Client: How does a nanobody grip a largely helical surface where greasy side chains lie among acids and arginines? The target is the regulatory protein TetR from Frankiaceae.

Target sequence: MGTLADVSGGVQTGSLRDDLVAWLNTVRRHSIQTLSGRIMPRLLAEKEDHPDLFETYRRQVMVPARDRVGMLLRDGIVSGELCPDIDIEMIIDMLIGSVAYWQYTGHSRDVSGSRVTGVVDTVLRGIRRRSGPGAAGVSATG

Starting nanobody: QVQLQESGGGLVQAGGSLRLSCAASGSISSIYSYGWYRQAPGKQREFVAISDRRGTNYAGSVKGRFTISRDNAKNTVYLQMNSLEPEDTAVYYCNVYVGSRDYWGQGTQVTVSA

Co-folded model of the target and the binder:
Amino acid sequence: MGTLADVSGGVQTGSLRDDLVAWLNTVRRHSIQTLSGRIMPRLLAEKEDHPDLFETYRRQVMVPARDRVGMLLRDGIVSGELCPDIDIEMIIDMLIGSVAYWQYTGHSRDVSGSRVTGVVDTVLRGIRRRSGPGAAGVSATG
Amino acid sequence: QVQLQESGGGLVQAGGSLRLSCAASGSISSIYSYGWYRQAPGKQREFVAISDRRGTNYAGSVKGRFTISRDNAKNTVYLQMNSLEPEDTAVYYCNVYVGSRDYWGQGTQVTVSA
Repeated sequence: MGTLADVSGGVQTGSLRDDLVAWLNTVRRHSIQTLSGRIMPRLLAEKEDHPDLFETYRRQVMVPARDRVGMLLRDGIVSGELCPDIDIEMIIDMLIGSVAYWQYTGHSRDVSGSRVTGVVDTVLRGIRRRSGPGAAGVSATG
Repeated sequence: QVQLQESGGGLVQAGGSLRLSCAASGSISSIYSYGWYRQAPGKQREFVAISDRRGTNYAGSVKGRFTISRDNAKNTVYLQMNSLEPEDTAVYYCNVYVGSRDYWGQGTQVTVSA
């Protein structure tokens, strides 16, 4: 019984941030530790040459990973933590794309968990609902 | 794989009510979340309402006036709009999240006259 299965649907830390970090670290570890994860950038680049193989990878790997983070982001919209007009698929692409870019450029093994945290924090800064009644109008200075 | 069709829009006088429906085709028994957005001419698409298993959230401008719901037996999402104002005039879009994808309808026009 994998630790991944235990985290997949049931971990409720009360923190969207921590859940996103845990999820993106799972993506990062997959990209380093599995053959399918390591060849994924090439498979995507050549998908028209291998349509059946690409579709298998999409269904078995890409869809489940995207579904989990999509649920987390949607939960954040419903709770009011996230701006409700964010482009969920674009945000998922930004998160996964960071790992894919590290793979493509040969940096995957040099990337630490703190880099993952930095990506998540940067994205959240851009999509969290702005709160603070009056704060922007009061503290604004010319 | 999921197609959405909104209906129920139209012209209504201020203070009136409309109920929008969004019928879904395909396999929607596992809809994770569903929502409504709207877009007035020359403006960005604006959030109206969203719901999932944890709860429901509304834009401040419609809270107390609009109610989102669904009927799983009919594969349909609803938006009940009461006390309509001219500022509610827009094209209303249904949105569902199923199987890691967002699906959107083509929209239905709501026009609220003064």

Consultant: It has to cover nonpolar atoms while leaving charged groups with partners or water. Every structure and outcome here is computed, not measured. Numbering runs sequentially along each chain, without an antibody scheme.

Client: Take the binder's Tyr32→His in CDR1 and Arg54→Tyr in CDR2. Tyr32 touches target Met71 and hydrogen-bonds to Asp75; Arg54 bonds to target Gln12 and salt-bridges Asp75. Is predicted binding better, or not?

Consultant: Not. It's far worse, so the start remains the current lead. No reliable pose emerges. Changing both partners of target Asp75 may be responsible, but the swaps can't be separated.

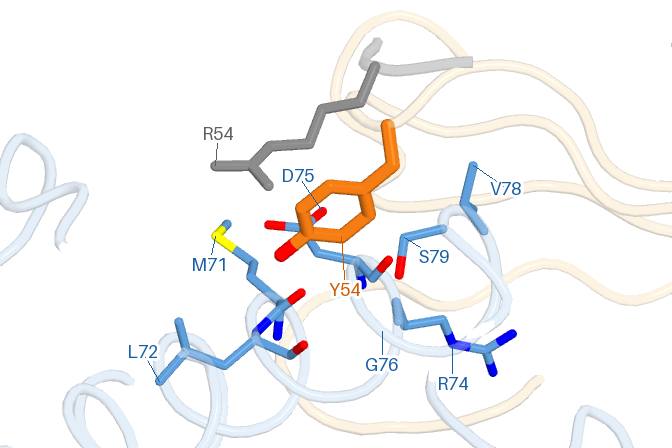
Arg54→Tyr laid onto the earlier pose near target Asp75 and Val78, with the old side chain gray, the new orange and target residues blue. These views use one predicted model apiece and draw its polar contacts as dashes; some don't hold up in repeat predictions, and the text doesn't count them.

Client: In CDR3, Tyr97 rests on target Gly70 and Arg74, while Gly99 grazes target Asp67. Claim: Tyr97→Phe with Gly99→Asn makes a better binder. Agree or disagree?

Consultant: Agree, it's predicted to bind better and becomes the current lead. Phe97 adds target Met71, Asn99 finds no lasting partner, and binder Ser100 loses its backbone bond to target Asp67. A less polar ring may fit here, though neither swap is isolated.

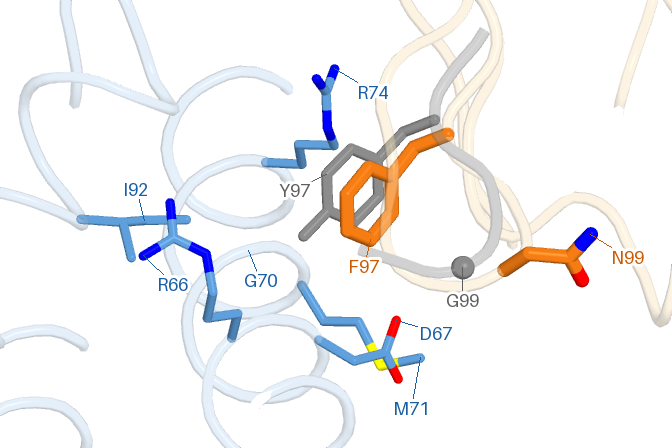
Tyr97→Phe and Gly99→Asn beside target Asp67, Gly70, Met71 and Arg74.

Client: Ser100 still touches and hydrogen-bonds to target Asp67, unlike the unpartnered Asn99. With Asn99→Ser and Ser100→Gly, does the binder become less sticky?

Consultant: No, it's predicted to be far stickier, and both swaps carry forward. Both new residues bond to target Asp67 through their backbones. Binder Phe97 gains target Ile88, although binder Tyr32 loses its Met71 contact and Asp75 bond. Glycine's flexibility plausibly helps the loop turn its amides toward the carboxylate.

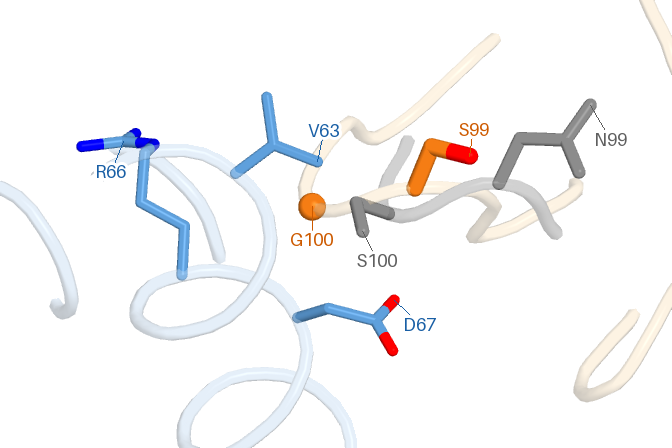
Asn99→Ser and Ser100→Gly beside target Val63, Arg66 and Asp67.

Client: Binder Asp52 touches target Val78, close to the like-charged Asp75. Phe97 contacts target Asp67, Gly70, Met71, Arg74, Ile88 and Ile92. Is binding better after Asp52→Trp and Phe97→Leu?

Consultant: No, it's predicted to be far worse, with no dependable placement to inspect. Tryptophan may be too bulky, or leucine may cover too little of the surface beneath the ring.

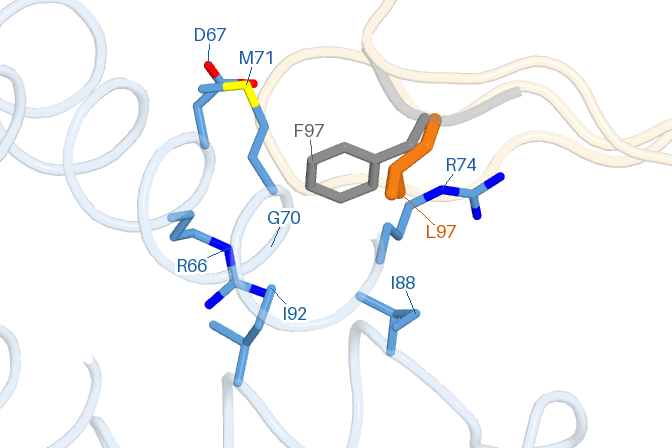
Phe97→Leu laid onto the earlier pose, with target Gly70, Met71, Ile88 and Ile92.

Client: Asp52 still sits by target Asp75 and Val78. Binder Asp102 salt-bridges target Arg74 and makes a backbone bond with Glu89. Claim: Asp52→Thr with Asp102→Glu beats the current lead. Agree?

Consultant: Agree, modelled binding is better, and this becomes the current lead. Thr52 hydrogen-bonds to target Asp75 and lies against Arg74 and Val78. Glu102 keeps both links, though near the like-charged target Asp87. Binder Tyr32 regains its contacts, while Arg54 loses its salt bridge and Phe97 leaves target Asp67 and Met71. Replacing acid-to-acid repulsion with a hydrogen bond probably helps, as may glutamate's reach.

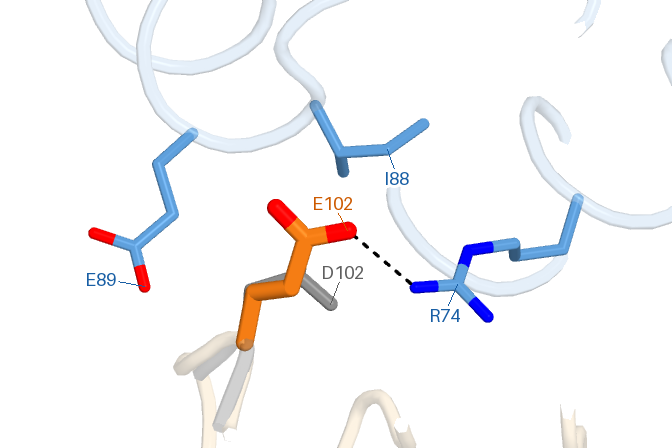
Asp102→Glu beside target Arg74, Ile88 and Glu89.

Client: Phe97 now lies against target Arg66, Gly70, Ile88 and Ile92, and Ser99's backbone bonds to target Asp67. Do Phe97→Tyr and Ser99→Gly make the binder less sticky?

Consultant: No, about equally sticky by prediction, so the current lead stays. Tyr97 keeps the packing and adds a bond to target Arg66's backbone; Gly99 preserves its own backbone bond. Either ring seems acceptable in this setting.

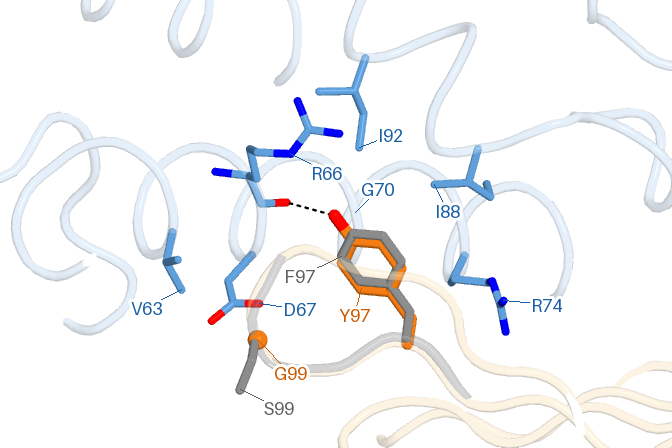
Phe97→Tyr and Ser99→Gly among target Arg66, Asp67, Ile88 and Ile92.

Client: Binder Arg53 has no regular target partner, while Ser99 has that backbone bond. Is binding better after Arg53→Lys and Ser99→Thr, or not?

Consultant: Not better; the prediction is essentially unchanged. Lys53 is also unengaged, and Thr99 bonds to target Asp67 as before, presumably because the bond doesn't use the side chain.

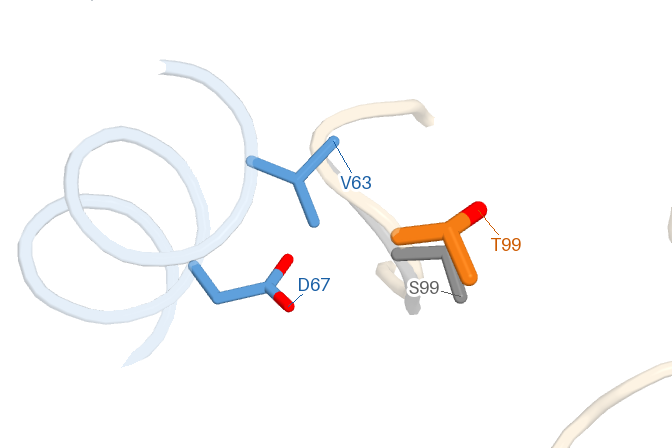
Ser99→Thr beside target Val63 and Asp67.

Client: Ser99→Tyr comes with Arg101→Asn, altering that same backbone donor and a residue that salt-bridges target Glu89. Claim: this candidate binds better. Agree or disagree?

Consultant: Disagree; it's computed to be about equal. Tyr99 retains the bond to target Asp67, and Asn101 simply touches target Glu89. The bridge appears dispensable, perhaps because water competes for both charges.

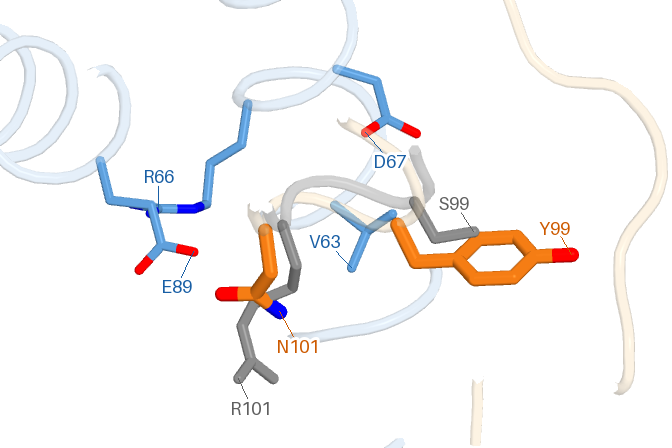
Ser99→Tyr and Arg101→Asn with target Val63, Arg66, Asp67 and Glu89.

Client: Arg101 pairs with target Glu89, while Glu102 holds target Arg74 and has a backbone bond with Glu89. With Arg101→Pro and Glu102→Val, does the binder become less sticky?

Consultant: Yes, less sticky in the prediction. Pro101 loses touch, and Val102 only skims target Arg74 and Glu89. The binder shifts, and its framework Tyr37 loses a bond to target Pro84's backbone. Since Arg101 seems replaceable, the likelier causes are the missing acid or proline's constraint on the loop.

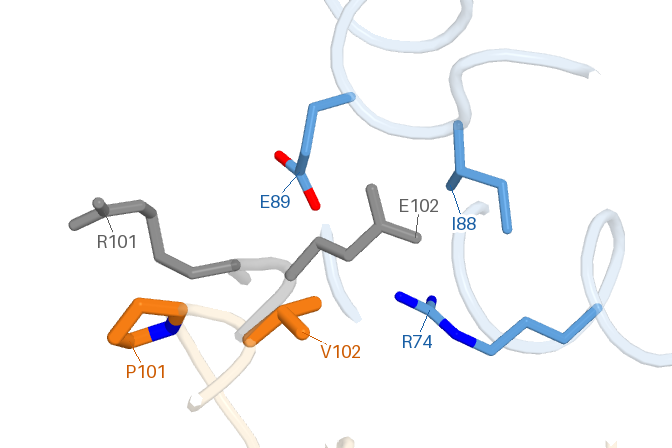
Arg101→Pro and Glu102→Val beside target Arg74, Ile88 and Glu89.

Client: Back in CDR2, Arg53 is unengaged and Gly55 just brushes target Val78. Is binding better after Arg53→Trp and Gly55→Arg?

Consultant: No, it's predicted to be worse. Arg55 reaches target Val78 and Ser79, but binder Thr52 and Arg54 lose their respective bonds to target Asp75 and Gln12. Replacing glycine may distort the turn, though tryptophan could contribute.

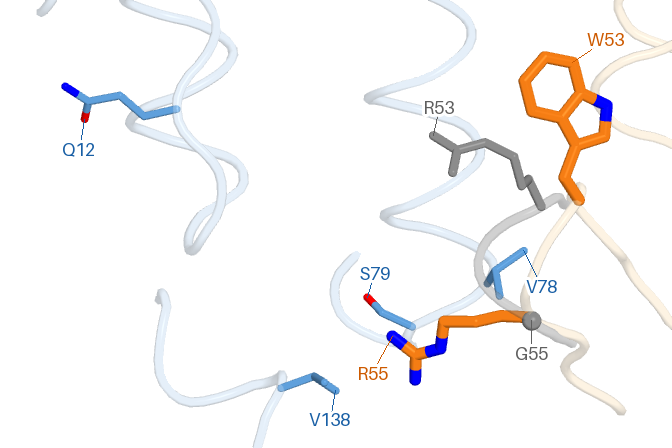
Arg53→Trp and Gly55→Arg with target Gln12, Val78 and Ser79.

Client: Arg54 bonds to target Gln12 and leans on Asp75, while Arg53 holds nothing. Claim: Arg53→Asn with Arg54→Gln improves on the current lead. Agree?

Consultant: Disagree; expected binding is about equal. Asn53 stays free, and Gln54 touches target Asp75 without the Gln12 bond. Neither positive charge seems essential.

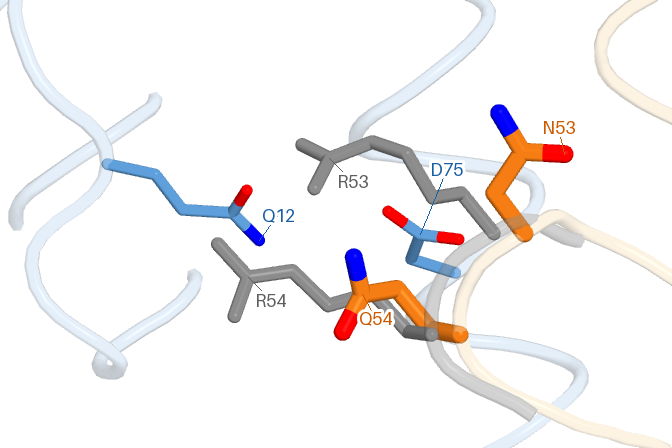
Arg53→Asn and Arg54→Gln near target Gln12 and Asp75.

Client: Tyr32 touches target Met71 and bonds to Asp75, and Arg101 bridges to target Glu89. Do Tyr32→Arg and Arg101→Gln leave the binder less sticky?

Consultant: No, it's modelled as about equally sticky. Arg32 keeps target Met71 and salt-bridges Asp67, while Gln101 hardly reaches target Glu89. Arginine's long carbon stem may stand in for the ring, with polar gains and losses roughly cancelling.

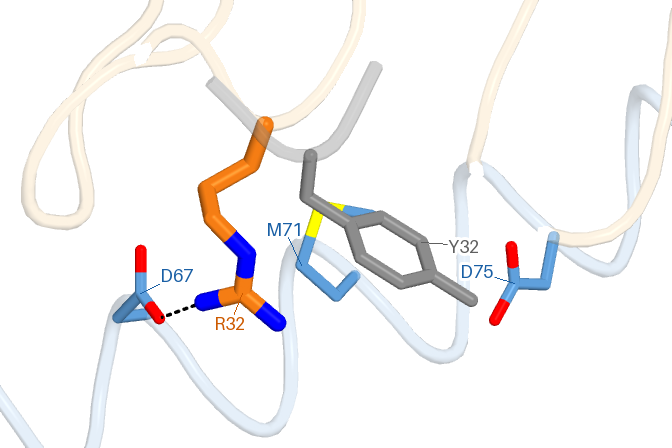
Tyr32→Arg beside target Asp67, Met71 and Asp75.

Client: In CDR2, Ile50 nestles against target Arg74, Ile77 and Val78, and Gly55 grazes that valine. Is binding better after Ile50→Arg and Gly55→Asp, or not?

Consultant: Not. It's predicted to be far worse, with no trustworthy pose. Arginine would put a charge on a greasy patch beside target Arg74, which probably repels it. Losing the glycine may add to the damage.

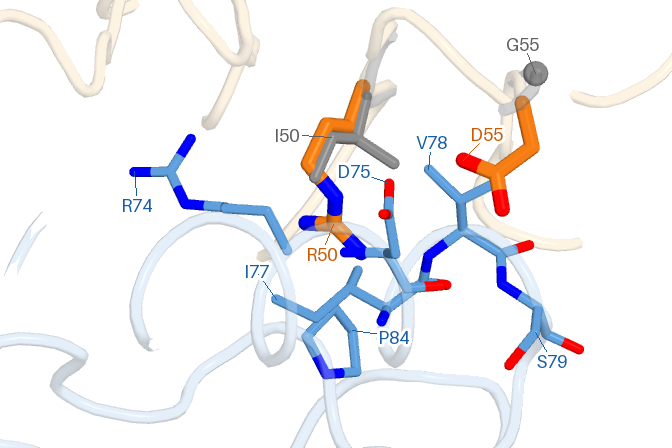
Ile50→Arg and Gly55→Asp laid onto the earlier pose near target Arg74, Asp75, Ile77 and Val78.

Client: Ile50 covers that same patch, and Ser33 in CDR1 touches and hydrogen-bonds to target Arg74. Claim: Ser33→Arg with Ile50→Lys makes a better binder. Agree?

Consultant: Disagree; computed binding is far worse, and the binder finds no convincing position. Two new positive charges would crowd target Arg74. Both candidates with a basic residue at 50 fare badly, which implicates that position without isolating it.

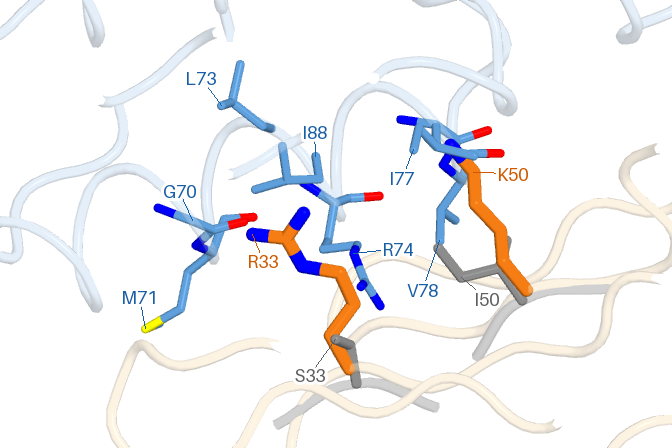
Ser33→Arg and Ile50→Lys laid onto the earlier pose near target Met71, Arg74, Ile77 and Val78.

Client: Binder Thr56 only skims target Val78, as binder Asn95 does target Arg74. With Thr56→Val and Asn95→Lys, does the binder become less sticky?

Consultant: Yes, less sticky by prediction. Val56 remains marginal and Lys95 has no stable partner, while binder Phe97 trades target Arg66 and Ile88 for Asp67 and Arg74. A positive charge near target Arg74 may be unwelcome, but the contacts don't settle it.

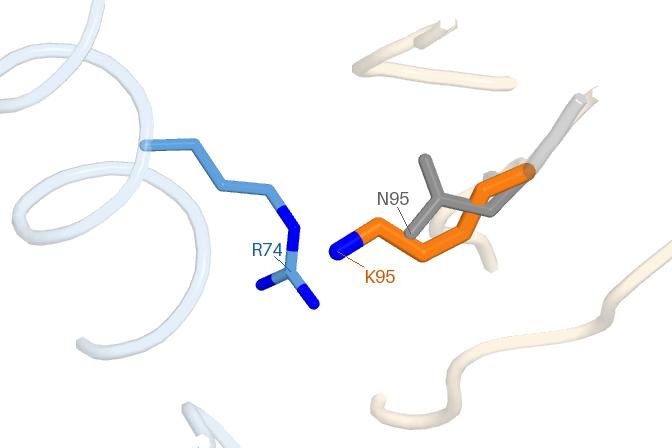
Asn95→Lys near target Arg74.

Client: The current lead still has Tyr32 on target Met71 and Asp75, and Arg101 paired with target Glu89. Is binding better after Tyr32→Ile and Arg101→Tyr?

Consultant: Not better; about unchanged in the prediction. Ile32 rests on target Asp67 and Met71, and Tyr101 on target Arg66 and Glu89. Tyrosine, arginine and isoleucine at binder position 32 all cover Met71, which suggests that packing matters more there than the hydrogen bond.

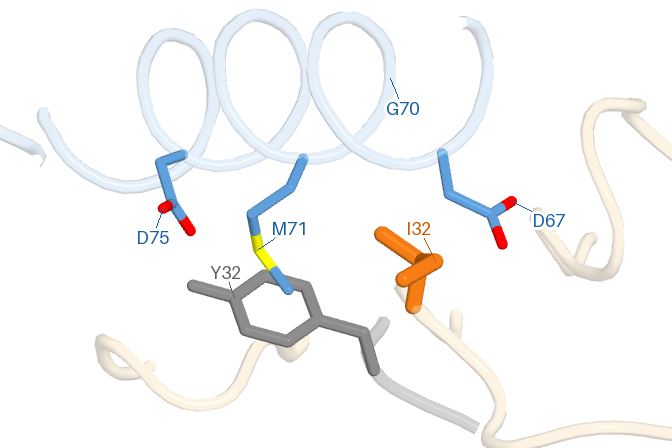
Tyr32→Ile beside target Asp67, Met71 and Asp75.

Client: Arg53 is free, and Ser99's backbone holds target Asp67. Claim: Arg53→His with Ser99→Val beats the current lead. Agree or disagree?

Consultant: Disagree; modelled binding is about equal. His53 stays unengaged, and Val99 keeps the backbone bond while adding a contact with target Val63. Binder Arg54 loses its bond to target Gln12. Again, the side chain at 99 seems to matter little.

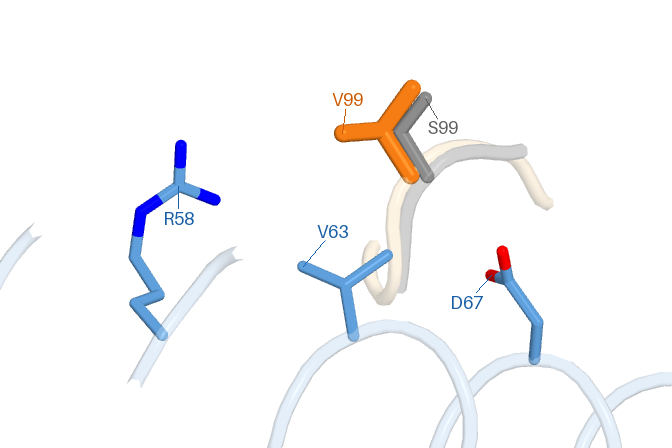
Ser99→Val beside target Val63 and Asp67.

Client: Ser33 bonds to target Arg74, and Arg54 meets target Gln12 and Asp75. Do Ser33→Tyr and Arg54→Gly make the binder less sticky?

Consultant: Yes, it's expected to be less sticky. Tyr33 touches target Arg74 without the hydrogen bond, Gly54 scarcely reaches target Asp75 and Val78, and framework Phe47 leaves target Ile77. Extra bulk at 33 or lost packing at 54 could explain it.

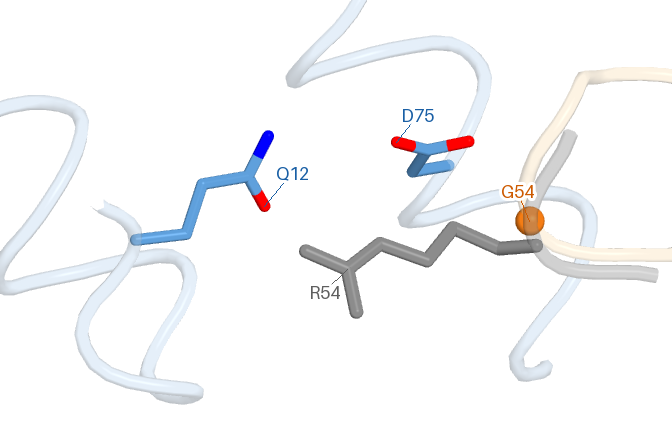
Arg54→Gly near target Gln12 and Asp75.

Client: Which design is best overall?

Consultant: The one carrying Asp52→Thr, Tyr97→Phe, Gly99→Ser, Ser100→Gly and Asp102→Glu. It's predicted to bind far better than the start, with a confidently modelled interface.

Final nanobody: QVQLQESGGGLVQAGGSLRLSCAASGSISSIYSYGWYRQAPGKQREFVAISTRRGTNYAGSVKGRFTISRDNAKNTVYLQMNSLEPEDTAVYYCNVFVSGREYWGQGTQVTVSA

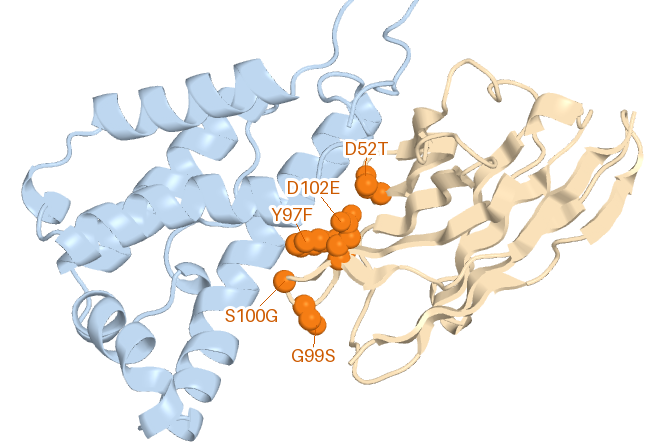
The whole final complex, with the target pale blue, the binder pale orange and side chains that differ from the start as orange spheres.

Client: So what does this target want from a binder?

Consultant: The predictions favor surrounding target Arg74 with a small hydrogen-bonding residue at binder position 33, a nonpolar one at 50 that also covers target Ile77 and Val78, and an acid at 102. They favor neutral threonine at 52 facing target Asp75, an aromatic ring at 97 over target Gly70, Ile88 and Ile92, and glycine at 100, where the CDR3 backbone meets target Asp67. Framework Tyr37 and Phe47 hold the edge at target Pro84.

Binder positions 32, 53, 99 and 101 accept varied side chains, and 54 accepts glutamine. Because swaps come in pairs, individual blame is inferred, but the predictions argue against positive charges at 33, 50 and 95, bulk at 33 or 52, replacing Gly55, and combining proline at 101 with loss of the acid at 102.